The target was ribosomal silencing factor RsfS: MNQSLRDAAQDARLAVDLASEAIASDILLLDISTSSDFADYFVIMSASSVRQINSLSESIDKGLRDSGLTRHHKEGIASSGWVLLDFGDLIIHIFGIEQREHYNLESAWSQATEVIRLQ

The starting nanobody, numbered sequentially along the chain, was: QVQLVESGGGLVQPGGSLRLSCAASGFAVSSSLMYWVRQAPGKGPEWLSHMLGKRGLKKYTDSVKGRFTISRDNAKNTLYLQMNSLKPDDTAVYYCVAQPFDLDPGEYWGQGTQVTVSS

The predicted pose of the binder on its target:
Amino acid sequence: MNQSLRDAAQDARLAVDLASEAIASDILLLDISTSSDFADYFVIMSASSVRQINSLSESIDKGLRDSGLTRHHKEGIASSGWVLLDFGDLIIHIFGIEQREHYNLESAWSQATEVIRLQ
Amino acid sequence: QVQLVESGGGLVQPGGSLRLSCAASGFAVSSSLMYWVRQAPGKGPEWLSHMLGKRGLKKYTDSVKGRFTISRDNAKNTLYLQMNSLKPDDTAVYYCVAQPFDLDPGEYWGQGTQVTVSS
Repeated sequence: MNQSLRDAAQDARLAVDLASEAIASDILLLDISTSSDFADYFVIMSASSVRQINSLSESIDKGLRDSGLTRHHKEGIASSGWVLLDFGDLIIHIFGIEQREHYNLESAWSQATEVIRLQ
Repeated sequence: QVQLVESGGGLVQPGGSLRLSCAASGFAVSSSLMYWVRQAPGKGPEWLSHMLGKRGLKKYTDSVKGRFTISRDNAKNTLYLQMNSLKPDDTAVYYCVAQPFDLDPGEYWGQGTQVTVSS
């Protein structure tokens, strides 16, 4: 299968699995394709520490890269409690627990379809 | 220190246009989740539009989609809202709101700019 026909939904599900394996909490997959011009999915998760934010970032980045998906950008820093991994059609958000509540990103995208939610 | 300064509001007739500006300092608009929010008298805040990250992913609420355009100039560190086909119901104080990736958690609000649509 060539790269231009890649299924972003399968990439998003892989990101959920990677986050779950790395013990992220409150994992949420949103279909934002009807709400956004540039991306199809958000995967949002909580981490208990700065160290875990970094570990999740590395594990998800490596797991998606091994599947053939290269990251466009990494934004934010773990010590601020929000790191964003931009894979194009898939955007990964890793928050500290308090920062997840403060930013409340899923309410800003409230018209998005919730595809998966794992506690 | 983080500052957001809105400008460009005013009195306009129905069907008219205005362009709002939000000059930001203390953080990069391109490394943030940026919003336009309005508050009409006696109503709760309405989150109109967002712009996220380096690629500038955009979202609009249904009430303004097709009439309002969010944009930014990263070199001037300024966010814009082009408002066309204005209606009396668009009368409100308009706020620029920022959630920068690289700072402590929180929402940073400007002081707002008044838009009045009346004949």

All structures and effects on binding were computed, and none was tested by experiment.

With p.Lys54Ile, the binder was predicted to hold the target less firmly. Lys54, in CDR2, had rested against target Glu75 and hydrogen-bonded to it through the binder's backbone. The mutant could not be placed reliably, which left the cause unclear, and the starting design remained the parent.

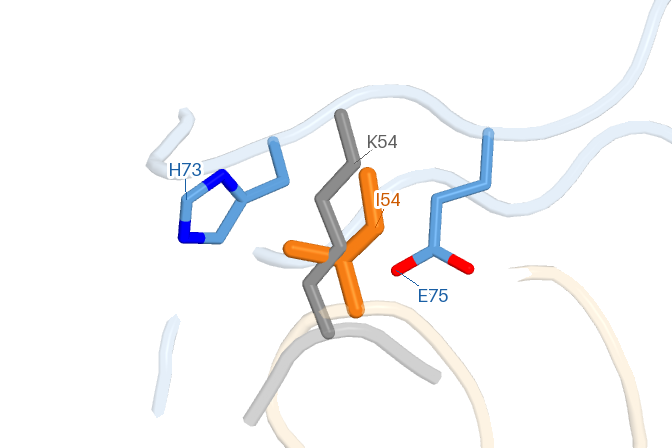
The site of p.Lys54Ile, with the old side chain in gray, the new one in orange, and target His73 and Glu75 in blue. In every panel, a dashed line is a polar contact in that particular model; the text follows the consensus of the predictions, so the two can differ.

Modelled binding after p.His50Asn moved upward relative to the parent. In CDR2, His50 had leaned on target Ala108, whereas the smaller Asn50 only grazed Ala108 and Trp109. Binder Leu52 also gained contact with target Trp82, so removing the ring may have let the loop settle better. The mutation was kept.

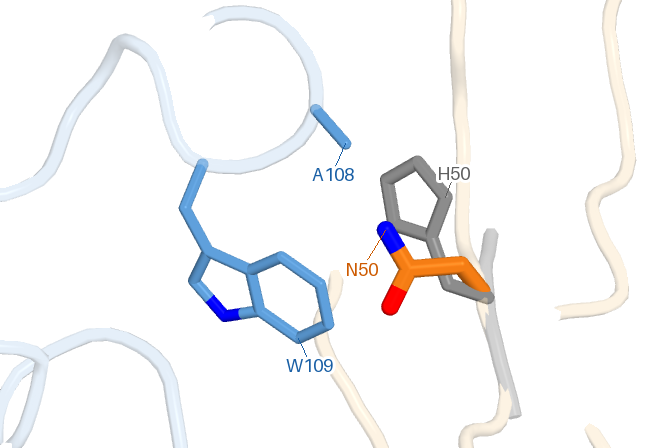
p.His50Asn beside target Ala108 and Trp109.

Under p.Leu57Val/p.Gly106Asn, the interface was expected to become much weaker. Leu57 in CDR2 had nestled among target Phe38, Phe42 and Trp109, while Gly106 in CDR3 skimmed target Tyr103. The mutant had no dependable binding geometry. Valine may have been too short for the aromatic patch, but the mutations were not tried separately.

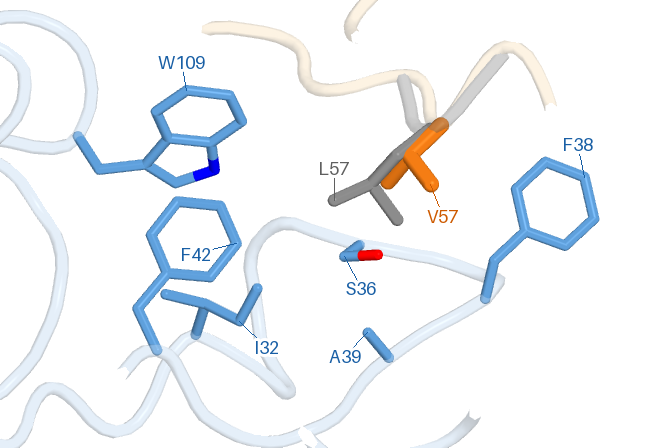
p.Leu57Val overlaid on the parent's pose, near target Phe38, Ala39, Phe42 and Trp109.

With p.Asn50Gln, the binder's predicted grip was far worse. Asn50 had made only light contact with target Ala108 and Trp109, and the glutamine variant gave no trustworthy complex. Both side chains end in an amide, so the extra length was a plausible cause.

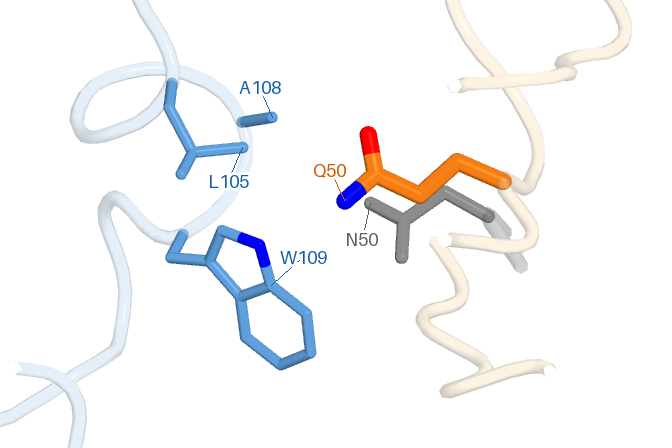
p.Asn50Gln with target Leu105, Ala108 and Trp109.

The next step, p.Val29Leu/p.Asn50His, gave a binder computed to hold the target less firmly. Position 29 in CDR1 had no lasting target contact with either side chain, and His50 returned to its place against target Ala108. The result agreed with the earlier preference for asparagine, although an indirect effect of Leu29 could not be excluded.

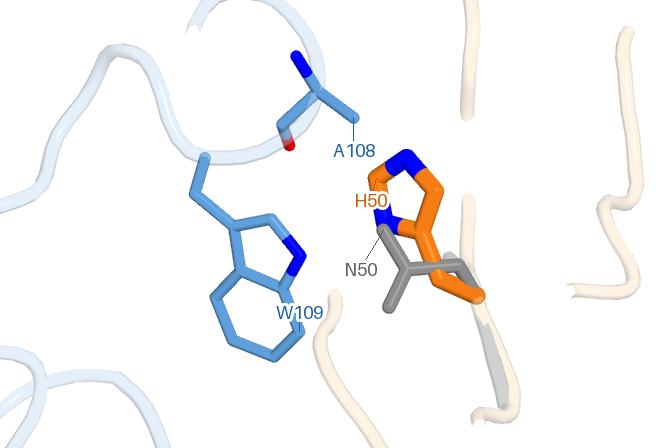
p.Asn50His next to target Ala108 and Trp109.

After p.Phe101His, modelled binding moved sharply downward. Phe101 in CDR3 had lain against target Glu75, Trp82 and Leu84, with its backbone hydrogen-bonded to target Ser80. No reliable placement emerged for the mutant. A polar imidazole probably suited the greasy surface of Trp82 and Leu84 poorly.

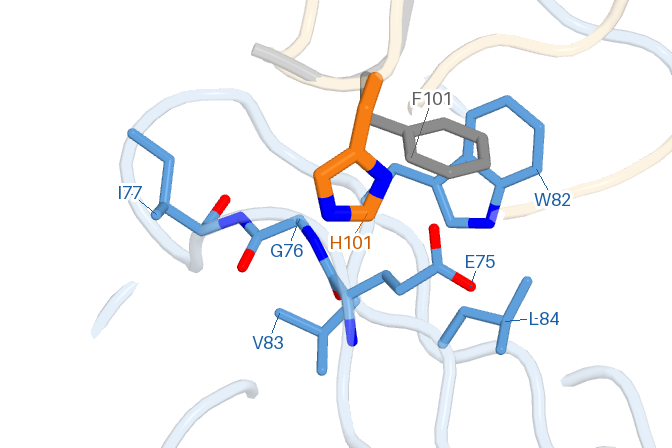
p.Phe101His overlaid on the parent's pose, near target Glu75, Gly76, Trp82 and Leu84.

Under p.Asp102Tyr, the predicted interface became neither appreciably stronger nor weaker. Asp102 in CDR3 had only brushed target Gly76, Ile77 and Ser80. Tyrosine lay against Gly76 and Ile77 and hydrogen-bonded to the Gly76 backbone, but the added contacts brought no evident benefit, and the parent kept Asp102.

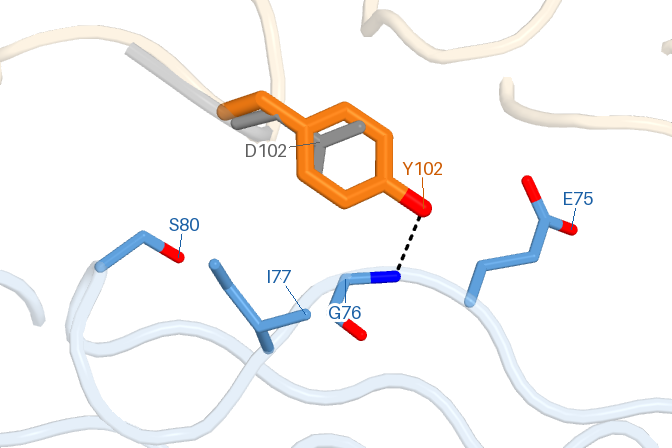
p.Asp102Tyr with target Glu75, Gly76, Ile77 and Ser80.

With p.Phe101Met, the binder was predicted to grip the target better. Met101 preserved the backbone hydrogen bond to target Ser80 and the contacts with Glu75 and Trp82, and touched Gly76 in place of Leu84. Elsewhere, binder Asn50 gained a hydrogen bond to the target Ala108 backbone, while binder Leu52 lost target Phe42. A flexible hydrophobic chain may have followed this surface better than a rigid ring. Met101 joined Asn50 in the parent.

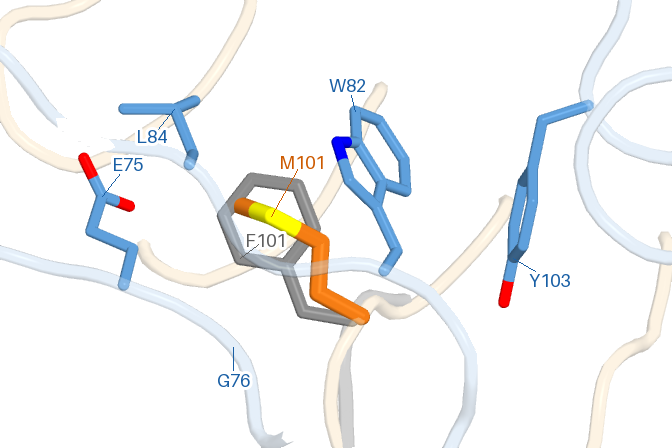
p.Phe101Met among target Glu75, Gly76, Trp82, Leu84 and Tyr103.

With p.Gly56Trp, the binder was expected to hold the target far less firmly. Like the glycine it replaced in CDR2, tryptophan scarcely reached target Phe38, and Leu33 in CDR1 lost its contact with target Trp82. The bulky residue may have disturbed a loop shape that glycine allowed.

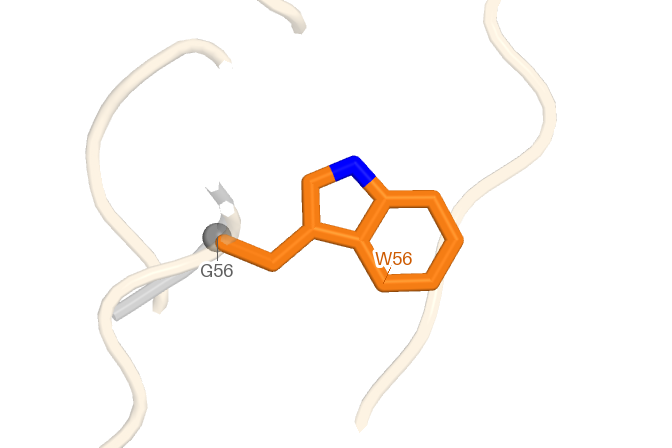
p.Gly56Trp, with no target residue near enough to be drawn.

Per the model, binding after p.Asn50His/p.Pro105Gly fell well below that of the parent. His50 touched target Ala108 and Trp109, hydrogen-bonding to Trp109 instead of the Ala108 backbone. In CDR3, Pro105 had rested on target Gln99, His102 and Tyr103, whereas glycine used its backbone to bond to His102 and Tyr103. Binder Leu33 and Leu52 lost target Trp109, and binder Tyr35 lost target Ala108. The new hydrogen bonds apparently did not repay the lost packing, though each mutation's share was unknown.

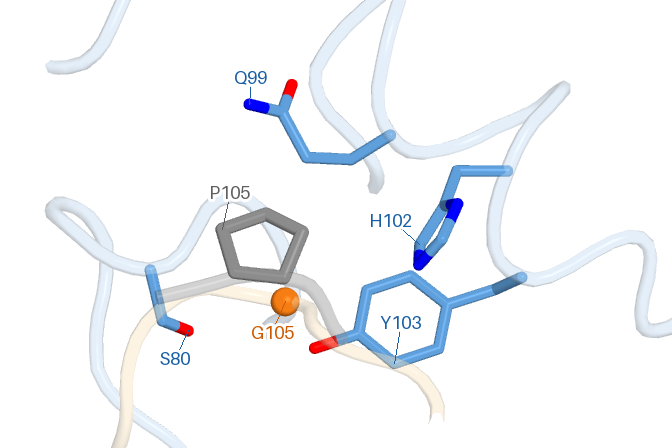
p.Pro105Gly with target Ser80, Gln99, His102 and Tyr103.

Under p.Gly53Ser/p.Arg55Lys, the computed interface became much weaker. In CDR2, Gly53 had lightly touched target Glu75, while Arg55 formed a salt bridge with target Asp86 and hydrogen bonds to the backbone of target Phe38 and Gly88. The mutant could not be positioned with confidence. Lysine kept the charge but perhaps could not reproduce arginine's hydrogen bonds, and serine may also have strained the loop.

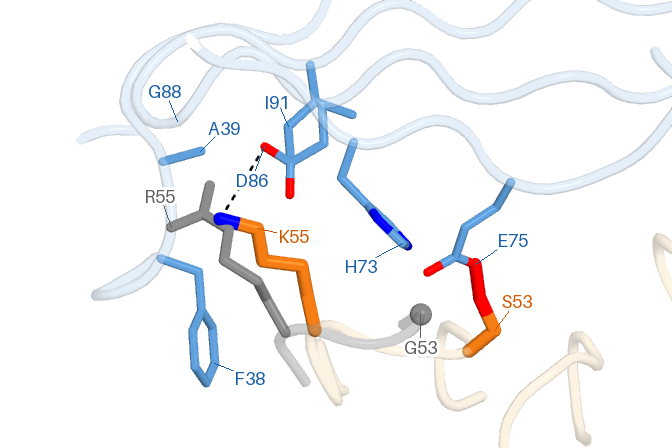
p.Gly53Ser/p.Arg55Lys near target Phe38, Glu75, Asp86 and Gly88.

With p.Lys54Ile/p.Lys59Asn, the binder gripped the target better in the model. Ile54 retained lysine's contacts with target His73 and Glu75, including the backbone hydrogen bond. Asn59, also in CDR2, still bonded to the target Ala108 backbone and touched Trp109, but no longer leaned on Ala108; binder Leu33 lost target Trp109. These contacts did not explain the gain. Since p.Lys54Ile alone had hurt the starting design, either Asn59 or the changed background may have mattered. Both mutations were carried forward.

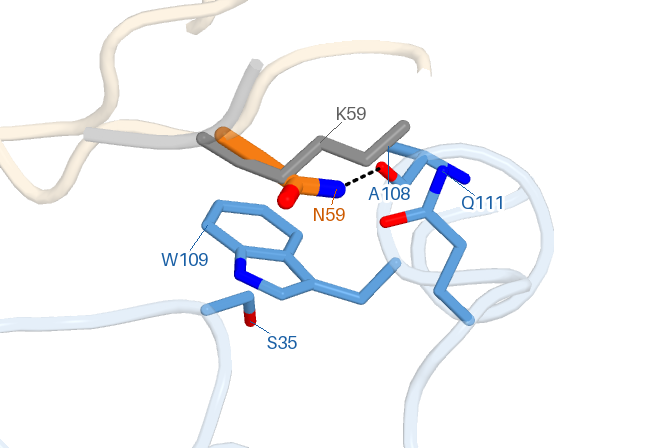
p.Lys59Asn with target Ser35, Ala108, Trp109 and Gln111.

With p.Tyr35Arg/p.Asn50His, the predicted hold on the target was less firm. In CDR1, Arg35 exchanged tyrosine's contact with target Ala108 for a hydrogen bond to the target Tyr103 backbone. His50 sat against Ala108 but lacked asparagine's hydrogen bond there and its contact with target Trp109. Either mutation could have caused the decline.

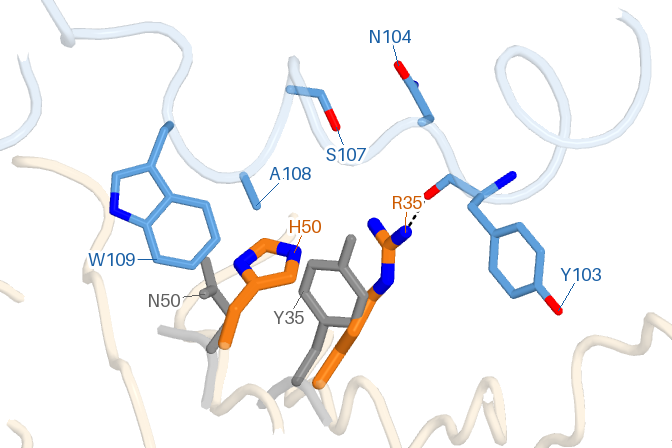
p.Tyr35Arg/p.Asn50His near target Tyr103, Ala108 and Trp109.

After p.Asn50His alone, modelled binding moved steeply downward. Histidine kept the hydrogen bond to the target Ala108 backbone and touched both Ala108 and Trp109, but binder Tyr35 lost its contact with Ala108. This step isolated position 50 and suggested that the larger ring crowded its neighbours even when the hydrogen bond survived.

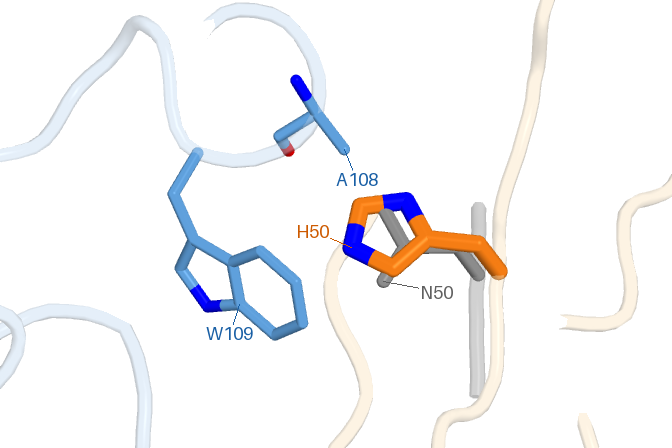
p.Asn50His alongside target Ala108 and Trp109.

Under p.Asn59Phe/p.Glu107Tyr, the interface was predicted to weaken. Phe59 lay against target Ser35 and Trp109 but gave up the hydrogen bond to the Ala108 backbone. In CDR3, Glu107 had lacked a stable contact, and tyrosine merely skirted target Tyr103, Asn104 and Ser107. Binder Leu33 regained target Trp109, and binder Gln99 bonded to the target Tyr103 backbone. The lost bond at position 59 may have outweighed these gains, although Tyr107 could have contributed.

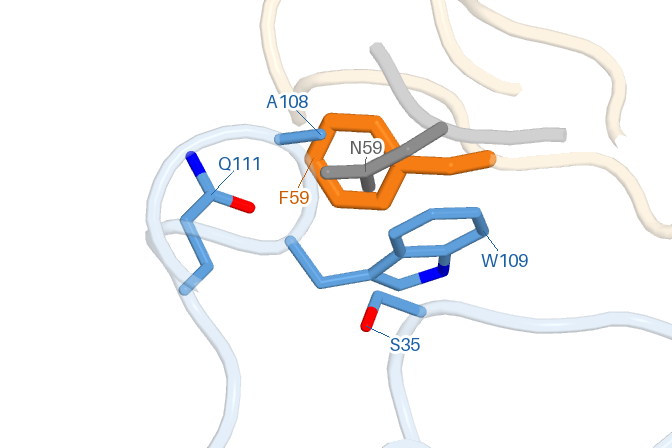
p.Asn59Phe with target Ser35, Ala108, Trp109 and Gln111.

With p.Met101Ile, the binder was expected to grip the target worse. In this parent, Met101 reached target Glu75, Gly76, Trp82 and Leu84. Isoleucine kept only Trp82 and the backbone hydrogen bond to target Ser80. Hydrophobicity alone seemed insufficient, as the shorter, branched chain covered less of the site.

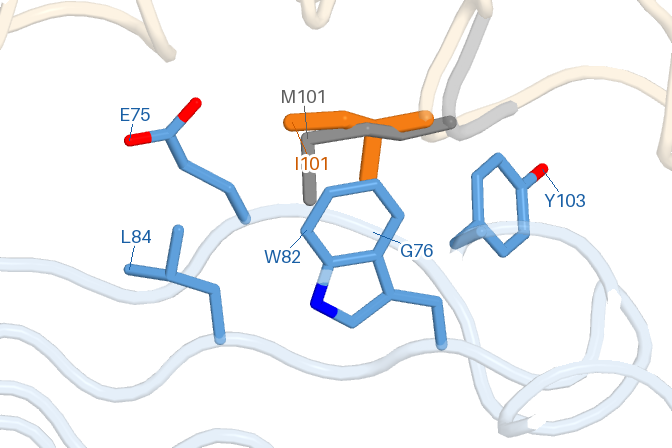
p.Met101Ile among target Glu75, Gly76, Trp82, Leu84 and Tyr103.

With p.Arg55Ile, the modelled binder held the target far less firmly. Isoleucine only grazed target Phe38, Glu75, Asp86 and Ile91. Gone were arginine's salt bridge to Asp86, its hydrogen bonds to the backbone of Phe38 and Gly88, and its contact with His73, which pointed to Arg55 as a major anchor.

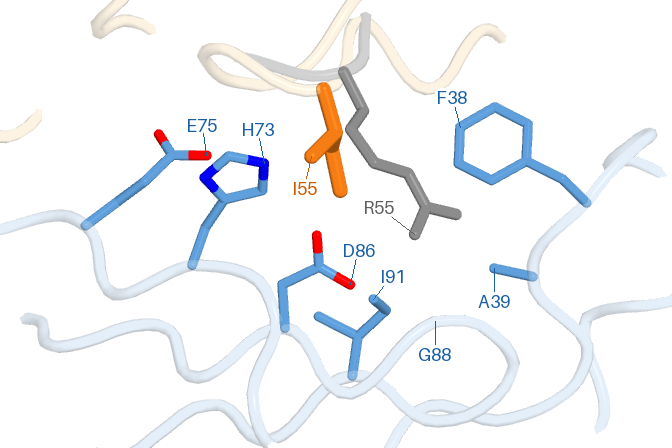
p.Arg55Ile near target Phe38, His73, Asp86, Gly88 and Ile91.

The best design overall, p.His50Asn/p.Lys54Ile/p.Lys59Asn/p.Phe101Met, had a confidently modelled interface and was predicted to bind far better than the starting nanobody: QVQLVESGGGLVQPGGSLRLSCAASGFAVSSSLMYWVRQAPGKGPEWLSNMLGIRGLKNYTDSVKGRFTISRDNAKNTLYLQMNSLKPDDTAVYYCVAQPMDLDPGEYWGQGTQVTVSS

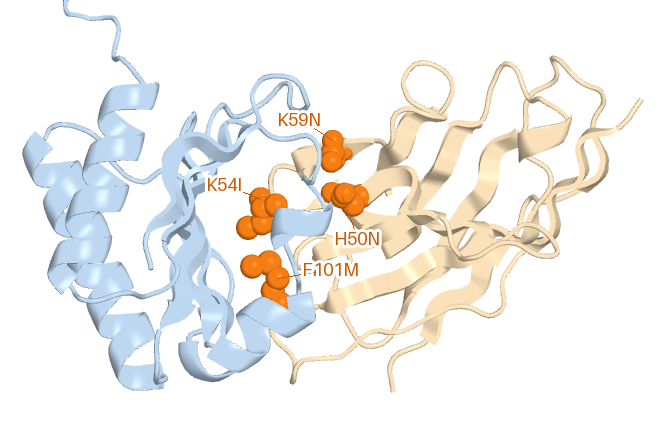
The whole final complex, with the target in pale blue, the binder in pale orange, and side chains that differ from the start as orange spheres.

Taken together, the predictions favored an interface carried mainly by CDR2 and CDR3. They favored arginine at binder position 55, paired with target Asp86 and the nearby backbone, and a long, flexible hydrophobic residue at 101, where methionine suited the surface around target Trp82 best. Facing target Ala108 and Trp109, they favored a compact asparagine at 50, while Asn59 and Ile54 were supported only as a pair. Binder Leu52, Leu57 and Pro105 supplied further nonpolar contact, though none was tested alone.

The predictions argued against histidine or glutamine at 50, histidine or isoleucine at 101, isoleucine at 55, and tryptophan in place of Gly56. They favored side chains that fitted their sites over those that simply added bulk or contacts.